# Nanobody swaps against a Nudix hydrolase domain, one design at a time

The target is a Nudix hydrolase domain-containing protein from Bacillota, and the binder is a nanobody. Everything below, structures and outcomes alike, was computed; nothing was measured in a lab.

Target sequence: MEKRQRVQAIVIQDNKVLFGAGMVNEKEYRHFFIGGGVEKGETPEEAIVREVKEETGCKGTIIFKFTNEYKENHHTFLVDIGNQVVSLGYDPEPEELDKEQHLRALQKLQFIPLSEPNSFSLIDIEYFKILLKELNNRNYFPEWFEELKKMLYTVS

Starting binder sequence: QVQLQESGGGSVQPGGSLTLSCAASGYTIEDDIMGWFRQAPGKENEGVAAISPFGSRTTYADSVKGRFTISRDNAKDTVYLRMNSLKPEDTAIYYCASRDGYRVRPSRWIYWGQGTQVTVSS

In silico complex, binder last:
Amino acid sequence: MEKRQRVQAIVIQDNKVLFGAGMVNEKEYRHFFIGGGVEKGETPEEAIVREVKEETGCKGTIIFKFTNEYKENHHTFLVDIGNQVVSLGYDPEPEELDKEQHLRALQKLQFIPLSEPNSFSLIDIEYFKILLKELNNRNYFPEWFEELKKMLYTVS
Amino acid sequence: QVQLQESGGGSVQPGGSLTLSCAASGYTIEDDIMGWFRQAPGKENEGVAAISPFGSRTTYADSVKGRFTISRDNAKDTVYLRMNSLKPEDTAIYYCASRDGYRVRPSRWIYWGQGTQVTVSS
Repeated sequence: MEKRQRVQAIVIQDNKVLFGAGMVNEKEYRHFFIGGGVEKGETPEEAIVREVKEETGCKGTIIFKFTNEYKENHHTFLVDIGNQVVSLGYDPEPEELDKEQHLRALQKLQFIPLSEPNSFSLIDIEYFKILLKELNNRNYFPEWFEELKKMLYTVS
Repeated sequence: QVQLQESGGGSVQPGGSLTLSCAASGYTIEDDIMGWFRQAPGKENEGVAAISPFGSRTTYADSVKGRFTISRDNAKDTVYLRMNSLKPEDTAIYYCASRDGYRVRPSRWIYWGQGTQVTVSS
């Protein structure tokens, strides 16, 4: 029996990492990389571009897909949005029952600066360690690369 | 494969009660918003009720408020619709549906059940 596949995007702009965030229940505030489920007929690559557009209004460019995954049935991508301004994105099918935001676990988009390592979850840190390895293996050193290294050195 | 399967439909007299169930297989529902929809003869599909991933928040169509109650048991991957004080206008095929609840923006209702018939007539 095949399990549902999920995609997520690490998006870093101006040394800040983009998340969706909210009170996931009455007591717990959490944040998650932009993402969602792979839909029927989609590849993971198609799904993550769709998810970034729907959640942020931005056209995402896939830089690469992680070759090492932390979670089973997840596909993690480094996605670039350039200088686009992040805002709440397009609703693909607004439904009457879903007009009230309170049913959804996440209520806002949030940037967390790489300079604030204590604001990241333990899961986030694991993904950032993998990201650093993926970047090194590809000799791909974006403008935020040194800040990522500094952050990971601080939490180690 | 992901599958939603409704049960519990049937015929009742006006004022009667029914409870519908929707069992999910092929995935766990704990991260999804779950909903019930209905389609009466000659009418468009309409939303009836929806419930958040942890079950702490619900919404209802005005026509069913106070009469219908949506609930979920994530351990059993099952969603329920308790329908009280049924009226002839509640006659419809009722569908269970799910969508990703861990999004900031609304997502599409992606998984749908086959439907179960509810008939209210004297």

Residues are counted straight along each chain, not by an antibody numbering scheme.

In its modelled pose, the starting design used all three CDRs. In CDR1, binder Y27 lay against target R4, and D32 formed a salt bridge with it. In CDR2, F54 sat on target V24 and N25, while R57 paired with E26. CDR3 did the most: D100 paired with target R6, Y102 packed on F32, A105 and L106, and R103 reached the acidic trio E51, E54 and E55. Nearby, V104 covered L106, K108 and L109, and R105 paired with D91.

Each design below was built on the best design so far and compared with it.

## 1. F to S at position 54, Y to F at position 102

These swaps, in CDR2 and CDR3, left predicted binding greatly reduced, so the starting design stayed the best. F54 had packed on target V24 and N25, and Y102 on F32, A105 and L106. The new model gave no reliable pose, so its contacts can't be read. Serine is much smaller than phenylalanine, which may have cost contact at 54, but the two swaps can't be separated.

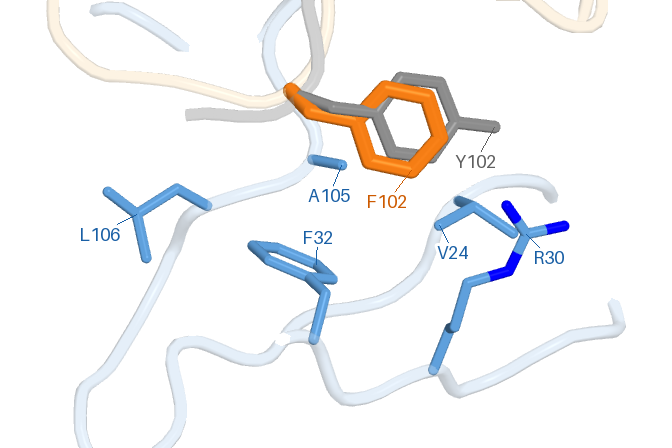
Y to F at position 102, with the old side chain in gray, the new one in orange and target residues V24, R30, F32, A105 and L106 in blue. These views use one predicted model apiece and draw its polar contacts as dashes; a bond that most other predictions lack is treated as absent in the text.

## 2. R to G at position 105

This CDR3 swap underperformed the best design so far in silico and was dropped. R105 had paired with target D91, hydrogen-bonded to the backbone of G89 and packed on E55, with its own backbone also bonded to E55. G105 kept only a backbone hydrogen bond, now to R104. Glycine has no side chain to offer a charge, which probably explains the loss. New contacts from Y102 to R6 and V104 to G20 did not make up for it.

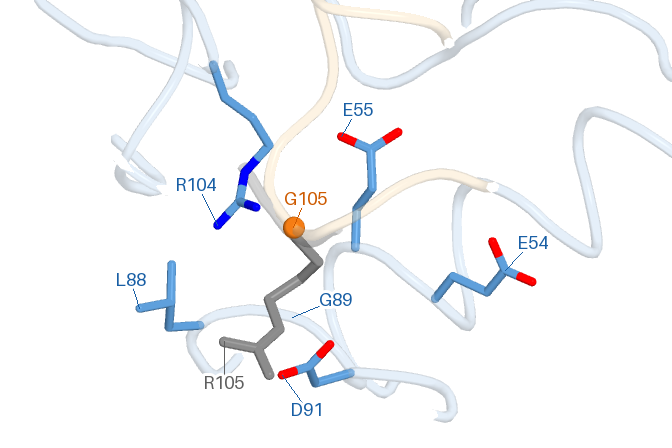
R to G at position 105, near target residues E54, E55, L88, G89, D91 and R104.

## 3. D to E at position 31

Predicted binding was improved by this single CDR1 swap, and E31 was carried forward. D31 had made no steady contact with the target; E31 lightly touched R6. Glutamate keeps the negative charge on a longer side chain, so it may sit better near that arginine. The contact is slight, though, and explains the gain only in part.

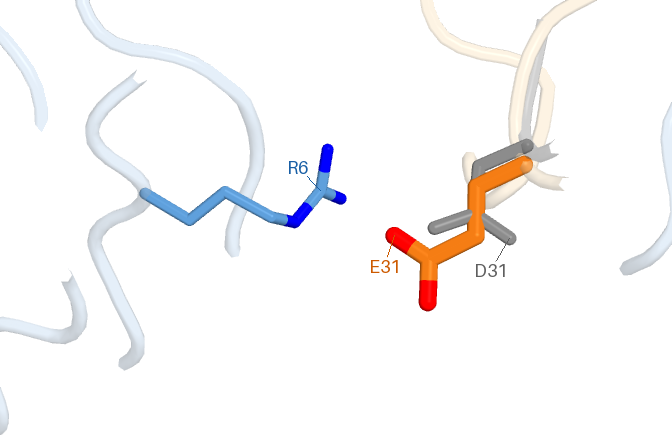
D to E at position 31, near target residue R6.

## 4. T to S at positions 28 and 58, Y to F at position 102

With one swap in each CDR, this design had reduced predicted binding and was set aside. F102 still packed on target F32 and A105, S58 touched H102 and L103 as lightly as T58 had, and S28 lost a faint contact with R4. Elsewhere, F54 came off N25 and R103 no longer packed on E51. Losing the tyrosine's polar hydroxyl may have hurt, but the contacts don't show it, and the three swaps came together.

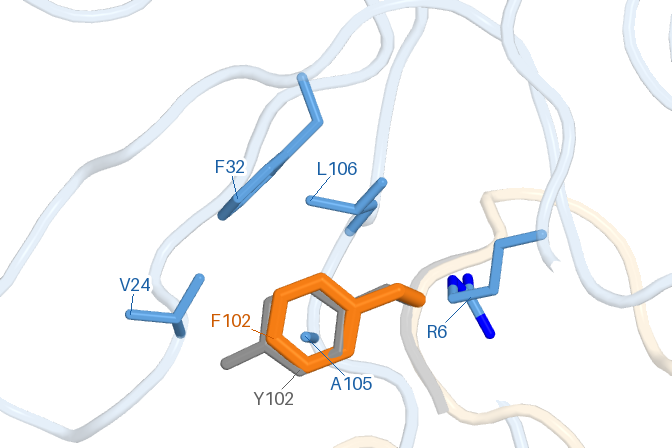
Y to F at position 102, near target residues R6, V24, F32, A105 and L106.

## 5. E to D at positions 30 and 31, V to A at position 104

Two CDR1 swaps and one in CDR3 made a design that underperformed in silico, so E30, E31 and V104 stayed. Position 30 had no steady contact before or after, and position 31 touched target R6 lightly both times. A104 kept its backbone hydrogen bonds to E55 and R104 but no longer packed on L106 and Q107. Alanine's smaller side chain is a likely contributor, though not an isolated one.

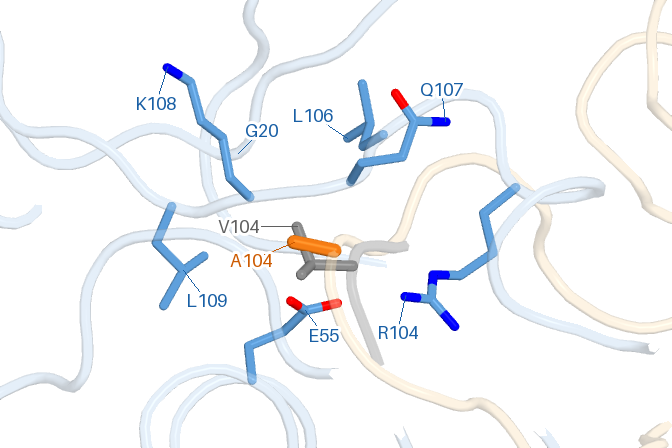
V to A at position 104, near target residues G20, E55, R104, L106, Q107, K108 and L109.

## 6. Y to E at position 27, R to W at position 105

This pairing of a CDR1 and a CDR3 swap reduced predicted binding, and neither swap was kept. That is surprising from the contacts alone: E27 gained a salt bridge with target R4, and W105 packed on E55, G89, Y90 and D91, more residues than R105 had. Against that, R103 lost its packing on E51 and V104 its packing on Q107. The contacts don't settle why the balance came out negative.

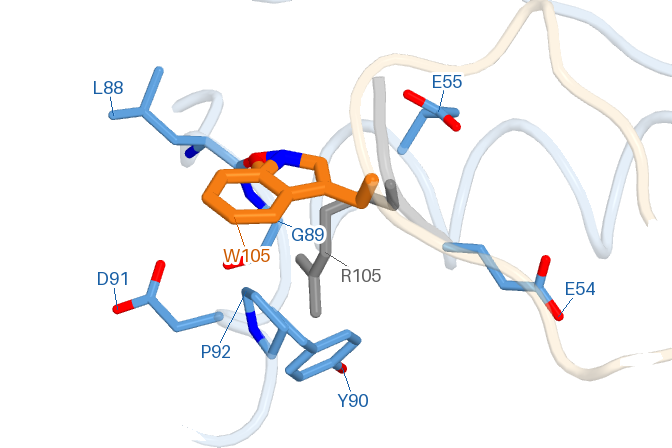
R to W at position 105, near target residues E54, E55, L88, G89, Y90, D91 and P92.

## 7. Y to I at position 27, S to D at position 56

Here the new design outperformed the best design so far in silico, and I27 and D56 were both carried forward. I27 still packed on target R4. In CDR2, S56 had packed only on E26; D56 packed on N25 and E26 and its side chain hydrogen-bonded to the backbone of E26. That polar contact may outweigh the like charge of E26 close by, but the gain belongs to the pair of swaps.

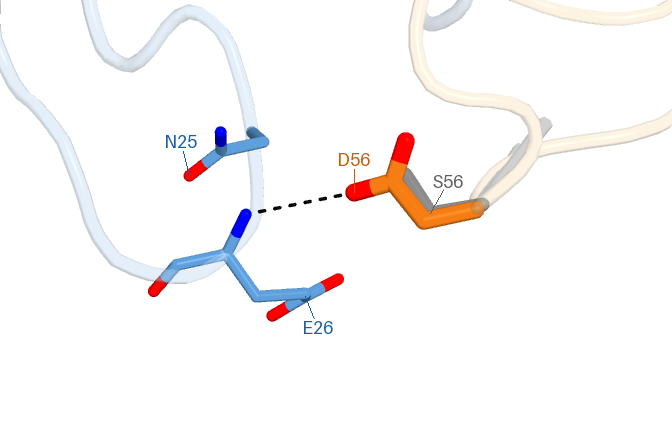
S to D at position 56, near target residues N25 and E26.

## 8. V to A at position 104, I to D at position 110

Predicted binding fell sharply with these two CDR3 swaps, and the best design so far was unchanged. V104 had packed on target L106, Q107 and K108, and I110 on E39. No trustworthy pose emerged for the new design. Placing a negative aspartate where I110 had met the negative E39 would be expected to repel, though V104A came along with it.

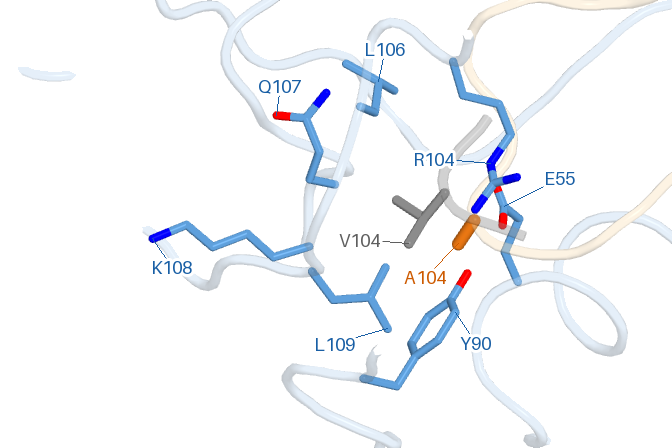
V to A at position 104, with the variant laid onto the earlier design's pose, near target residues E55, Y90, R104, L106, Q107, K108 and L109.

## 9. I to L at position 27, E to D at position 31, R to Q at position 99

This design, with two swaps in CDR1 and one in CDR3, had improved predicted binding, so L27, D31 and Q99 became part of the best design so far. L27 packed on target R4 as I27 had. D31, the starting residue again, only brushed R4 and R6, where E31 had formed salt bridges. Position 99 touched E100 lightly before and after. New packing of P106 on D98 and W109 on E100 may have helped, but no one swap can be credited.

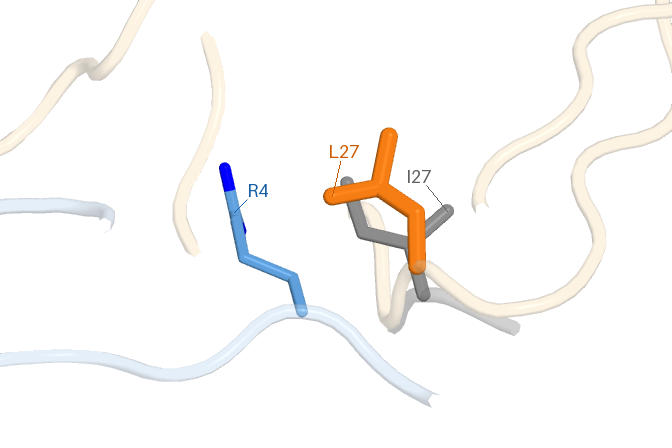
I to L at position 27, near target residue R4.

## 10. R to E at position 103

Reversing the charge at this CDR3 position left predicted binding far lower, and R103 stayed. R103 had formed salt bridges with target E51, E54 and E55, despite R50 nearby. E103 faced the same three glutamates with a like charge, so repulsion probably replaced attraction. P106 also lost its packing on D98, and I110 its packing on E39.

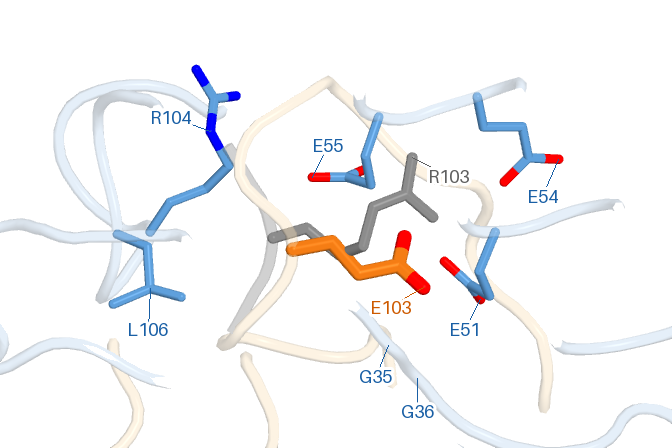
R to E at position 103, near target residues G35, G36, E51, E54, E55, R104 and L106.

## 11. R to S at position 103

The same position with a small, neutral side chain also underperformed by a wide margin in silico, and the swap was rejected. S103 only grazed target E55 and R104. With no positive charge, it could not replace the three salt bridges, the likeliest reason for the drop. The backbone hydrogen bonds from V104 to R104 and from R105 to E55 went too, while D31 gained a salt bridge with R6.

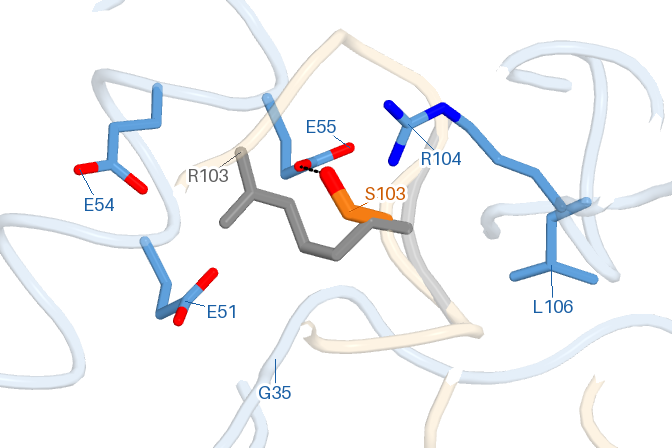
R to S at position 103, near target residues G35, E51, E54, E55, R104 and L106.

## 12. G to S at position 26

Predicted binding was reduced by this swap at the start of CDR1, so G26 was retained. G26 had shared a backbone-to-backbone hydrogen bond with target R4. S26 lost it and packed on M1 instead, and P106 came away from D98. Serine's added side chain may not fit where glycine's backbone had come so close.

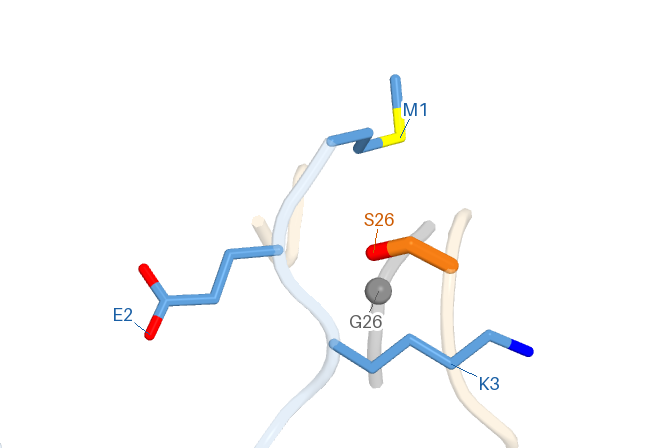
G to S at position 26, near target residues M1, E2 and K3.

## 13. T to K at position 59, G to L at position 101, I to V at position 110

One CDR2 swap and two in CDR3 gave a design with much lower predicted binding; none was carried forward. K59 kept a faint touch on target L103 but not H102, and V110 still packed on E39. L101 packed on A105 but lost G101's backbone-to-backbone hydrogen bond with it. Next door, Y102 left A105 and L106 for R6. Leucine's bulk may have disturbed this stretch, but the swaps can't be told apart here.

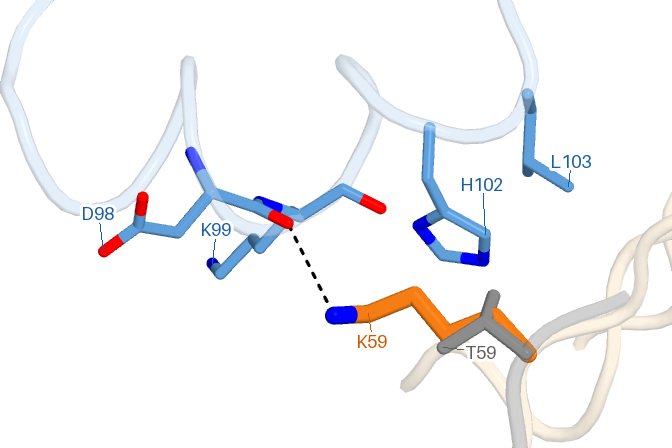
T to K at position 59, near target residues D98, K99, H102 and L103.

## 14. D to S at position 100

This CDR3 swap lowered predicted binding severely, leaving D100 in place. D100 had formed a salt bridge with target R6, even with the like charge of E51 nearby. S100 made no steady contact. Serine carries no charge to pair with R6, which probably mattered most. The pose also shifted: V2 came off R4, Y102 came off L106, and V104 lost its backbone hydrogen bond to E55.

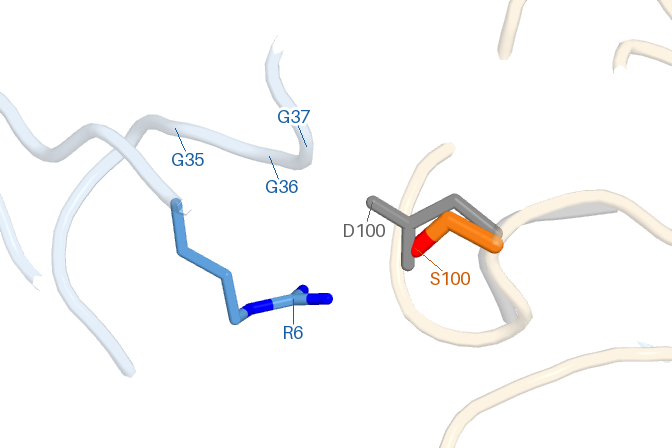
D to S at position 100, near target residues R6, G35, G36 and G37.

## 15. P to G at position 106

In silico, this CDR3 design fell far short of the best design so far, and P106 remained. P106 had packed on target D98. G106 lost that contact, probably for want of a side chain, and made a backbone hydrogen bond to R104 instead. Losses reached CDR2, where F54 left N25 and D56 lost its hydrogen bond to the backbone of E26. A new salt bridge between D31 and R6 did not compensate.

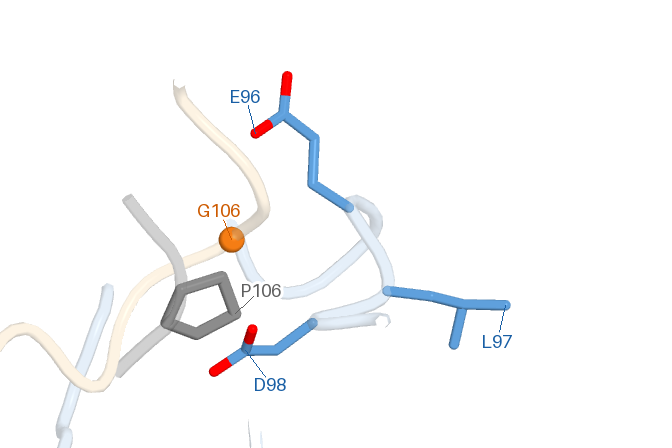
P to G at position 106, with the old binder laid onto the new pose, near target residues E96, L97 and D98.

## 16. Y to R at position 111

At the end of CDR3, this swap cut predicted binding drastically and was not kept. Y111 had packed on target R4. The model found no dependable pose for R111, so there are no new contacts to compare. A positive side chain placed against the positive R4 would be expected to repel it.

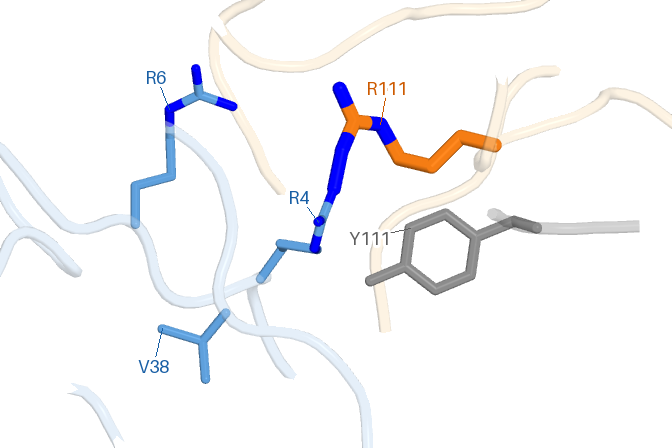
Y to R at position 111, near target residues R4, R6 and V38.

## 17. D to S at position 56, Y to R at position 102, V to A at position 104

Together, these CDR2 and CDR3 swaps produced a large drop in predicted binding, and all three were discarded. S56 barely met target N25 and E26 and lost the hydrogen bond to E26's backbone. R102 still packed on F32 but not on A105 or L106, and its charge sat near those of R6 and K71, a plausible source of repulsion. A104 lost its packing on Q107 and L109. The share of each swap is unknown.

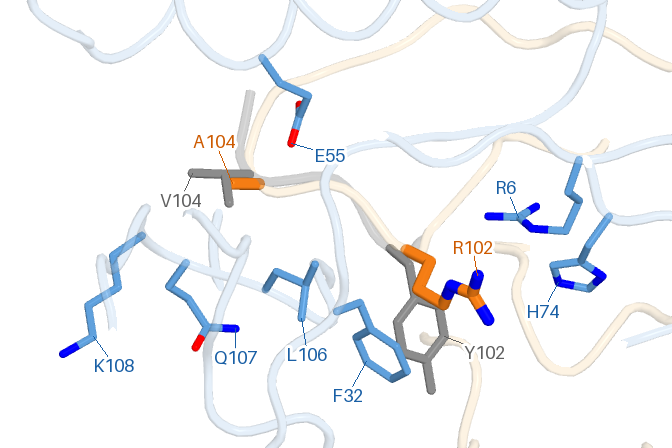
V to A at position 104 and Y to R at position 102, near target residues R6, F32, E55, H74, L106, Q107 and K108.

## 18. G to N at position 101

This lone CDR3 swap left predicted binding greatly diminished, so G101 was kept. N101 packed on target R104 and A105, and its side chain hydrogen-bonded to A105's backbone. That did not make up for G101's lost backbone-to-backbone bond, or for Y102 coming off A105 and L106. Any side chain here may be too bulky for the close approach glycine allowed.

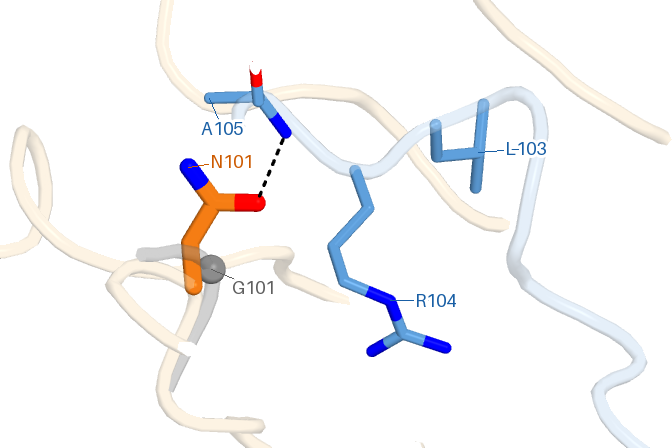
G to N at position 101, near target residues L103, R104 and A105.

## The final design

The overall best was the design from section 9. It differs from the start by Y to L at position 27, S to D at 56 and R to Q at 99, and its predicted binding is far better than the starting design's.

Final binder sequence: QVQLQESGGGSVQPGGSLTLSCAASGLTIEDDIMGWFRQAPGKENEGVAAISPFGDRTTYADSVKGRFTISRDNAKDTVYLRMNSLKPEDTAIYYCASQDGYRVRPSRWIYWGQGTQVTVSS

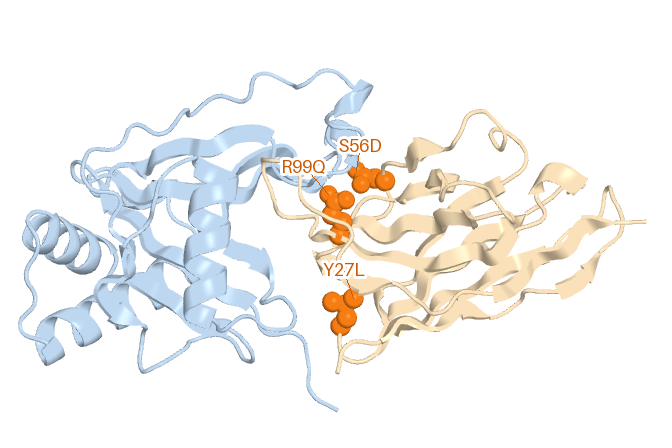
The whole final complex, with the target in pale blue, the binder in pale orange and the side chains that differ from the start as orange spheres.

## What this target wants from a binder

The predictions favor a CDR3 that matches the target's charges. Position 103 needs a positive side chain for E51, E54 and E55: both the negative and the small neutral replacement, each tried alone, were far worse. Position 100 needs a negative one for R6. At 105, arginine is favored; glycine alone was worse, and tryptophan lost in a pair.

Shape matters beside those charges. Glycine at 101, proline at 106 and tyrosine at 111 each gave way to a single swap only at a large predicted cost, and glycine at 26 at a smaller one. Y102 and V104 cover the F32 and L106 area, and every design that changed either did worse, but always with other swaps present. The same doubt covers F54 and I110.

In CDR1 and CDR2, an apolar residue at 27 and aspartate at 56 appeared in the improved designs, though never alone. Position 31 tolerated either acid, and Q99's own effect is unknown.

What to avoid, then, is negative charge facing E51, E54 and E55, positive charge against R4 or R6, and side chains added at glycines whose backbones meet the target.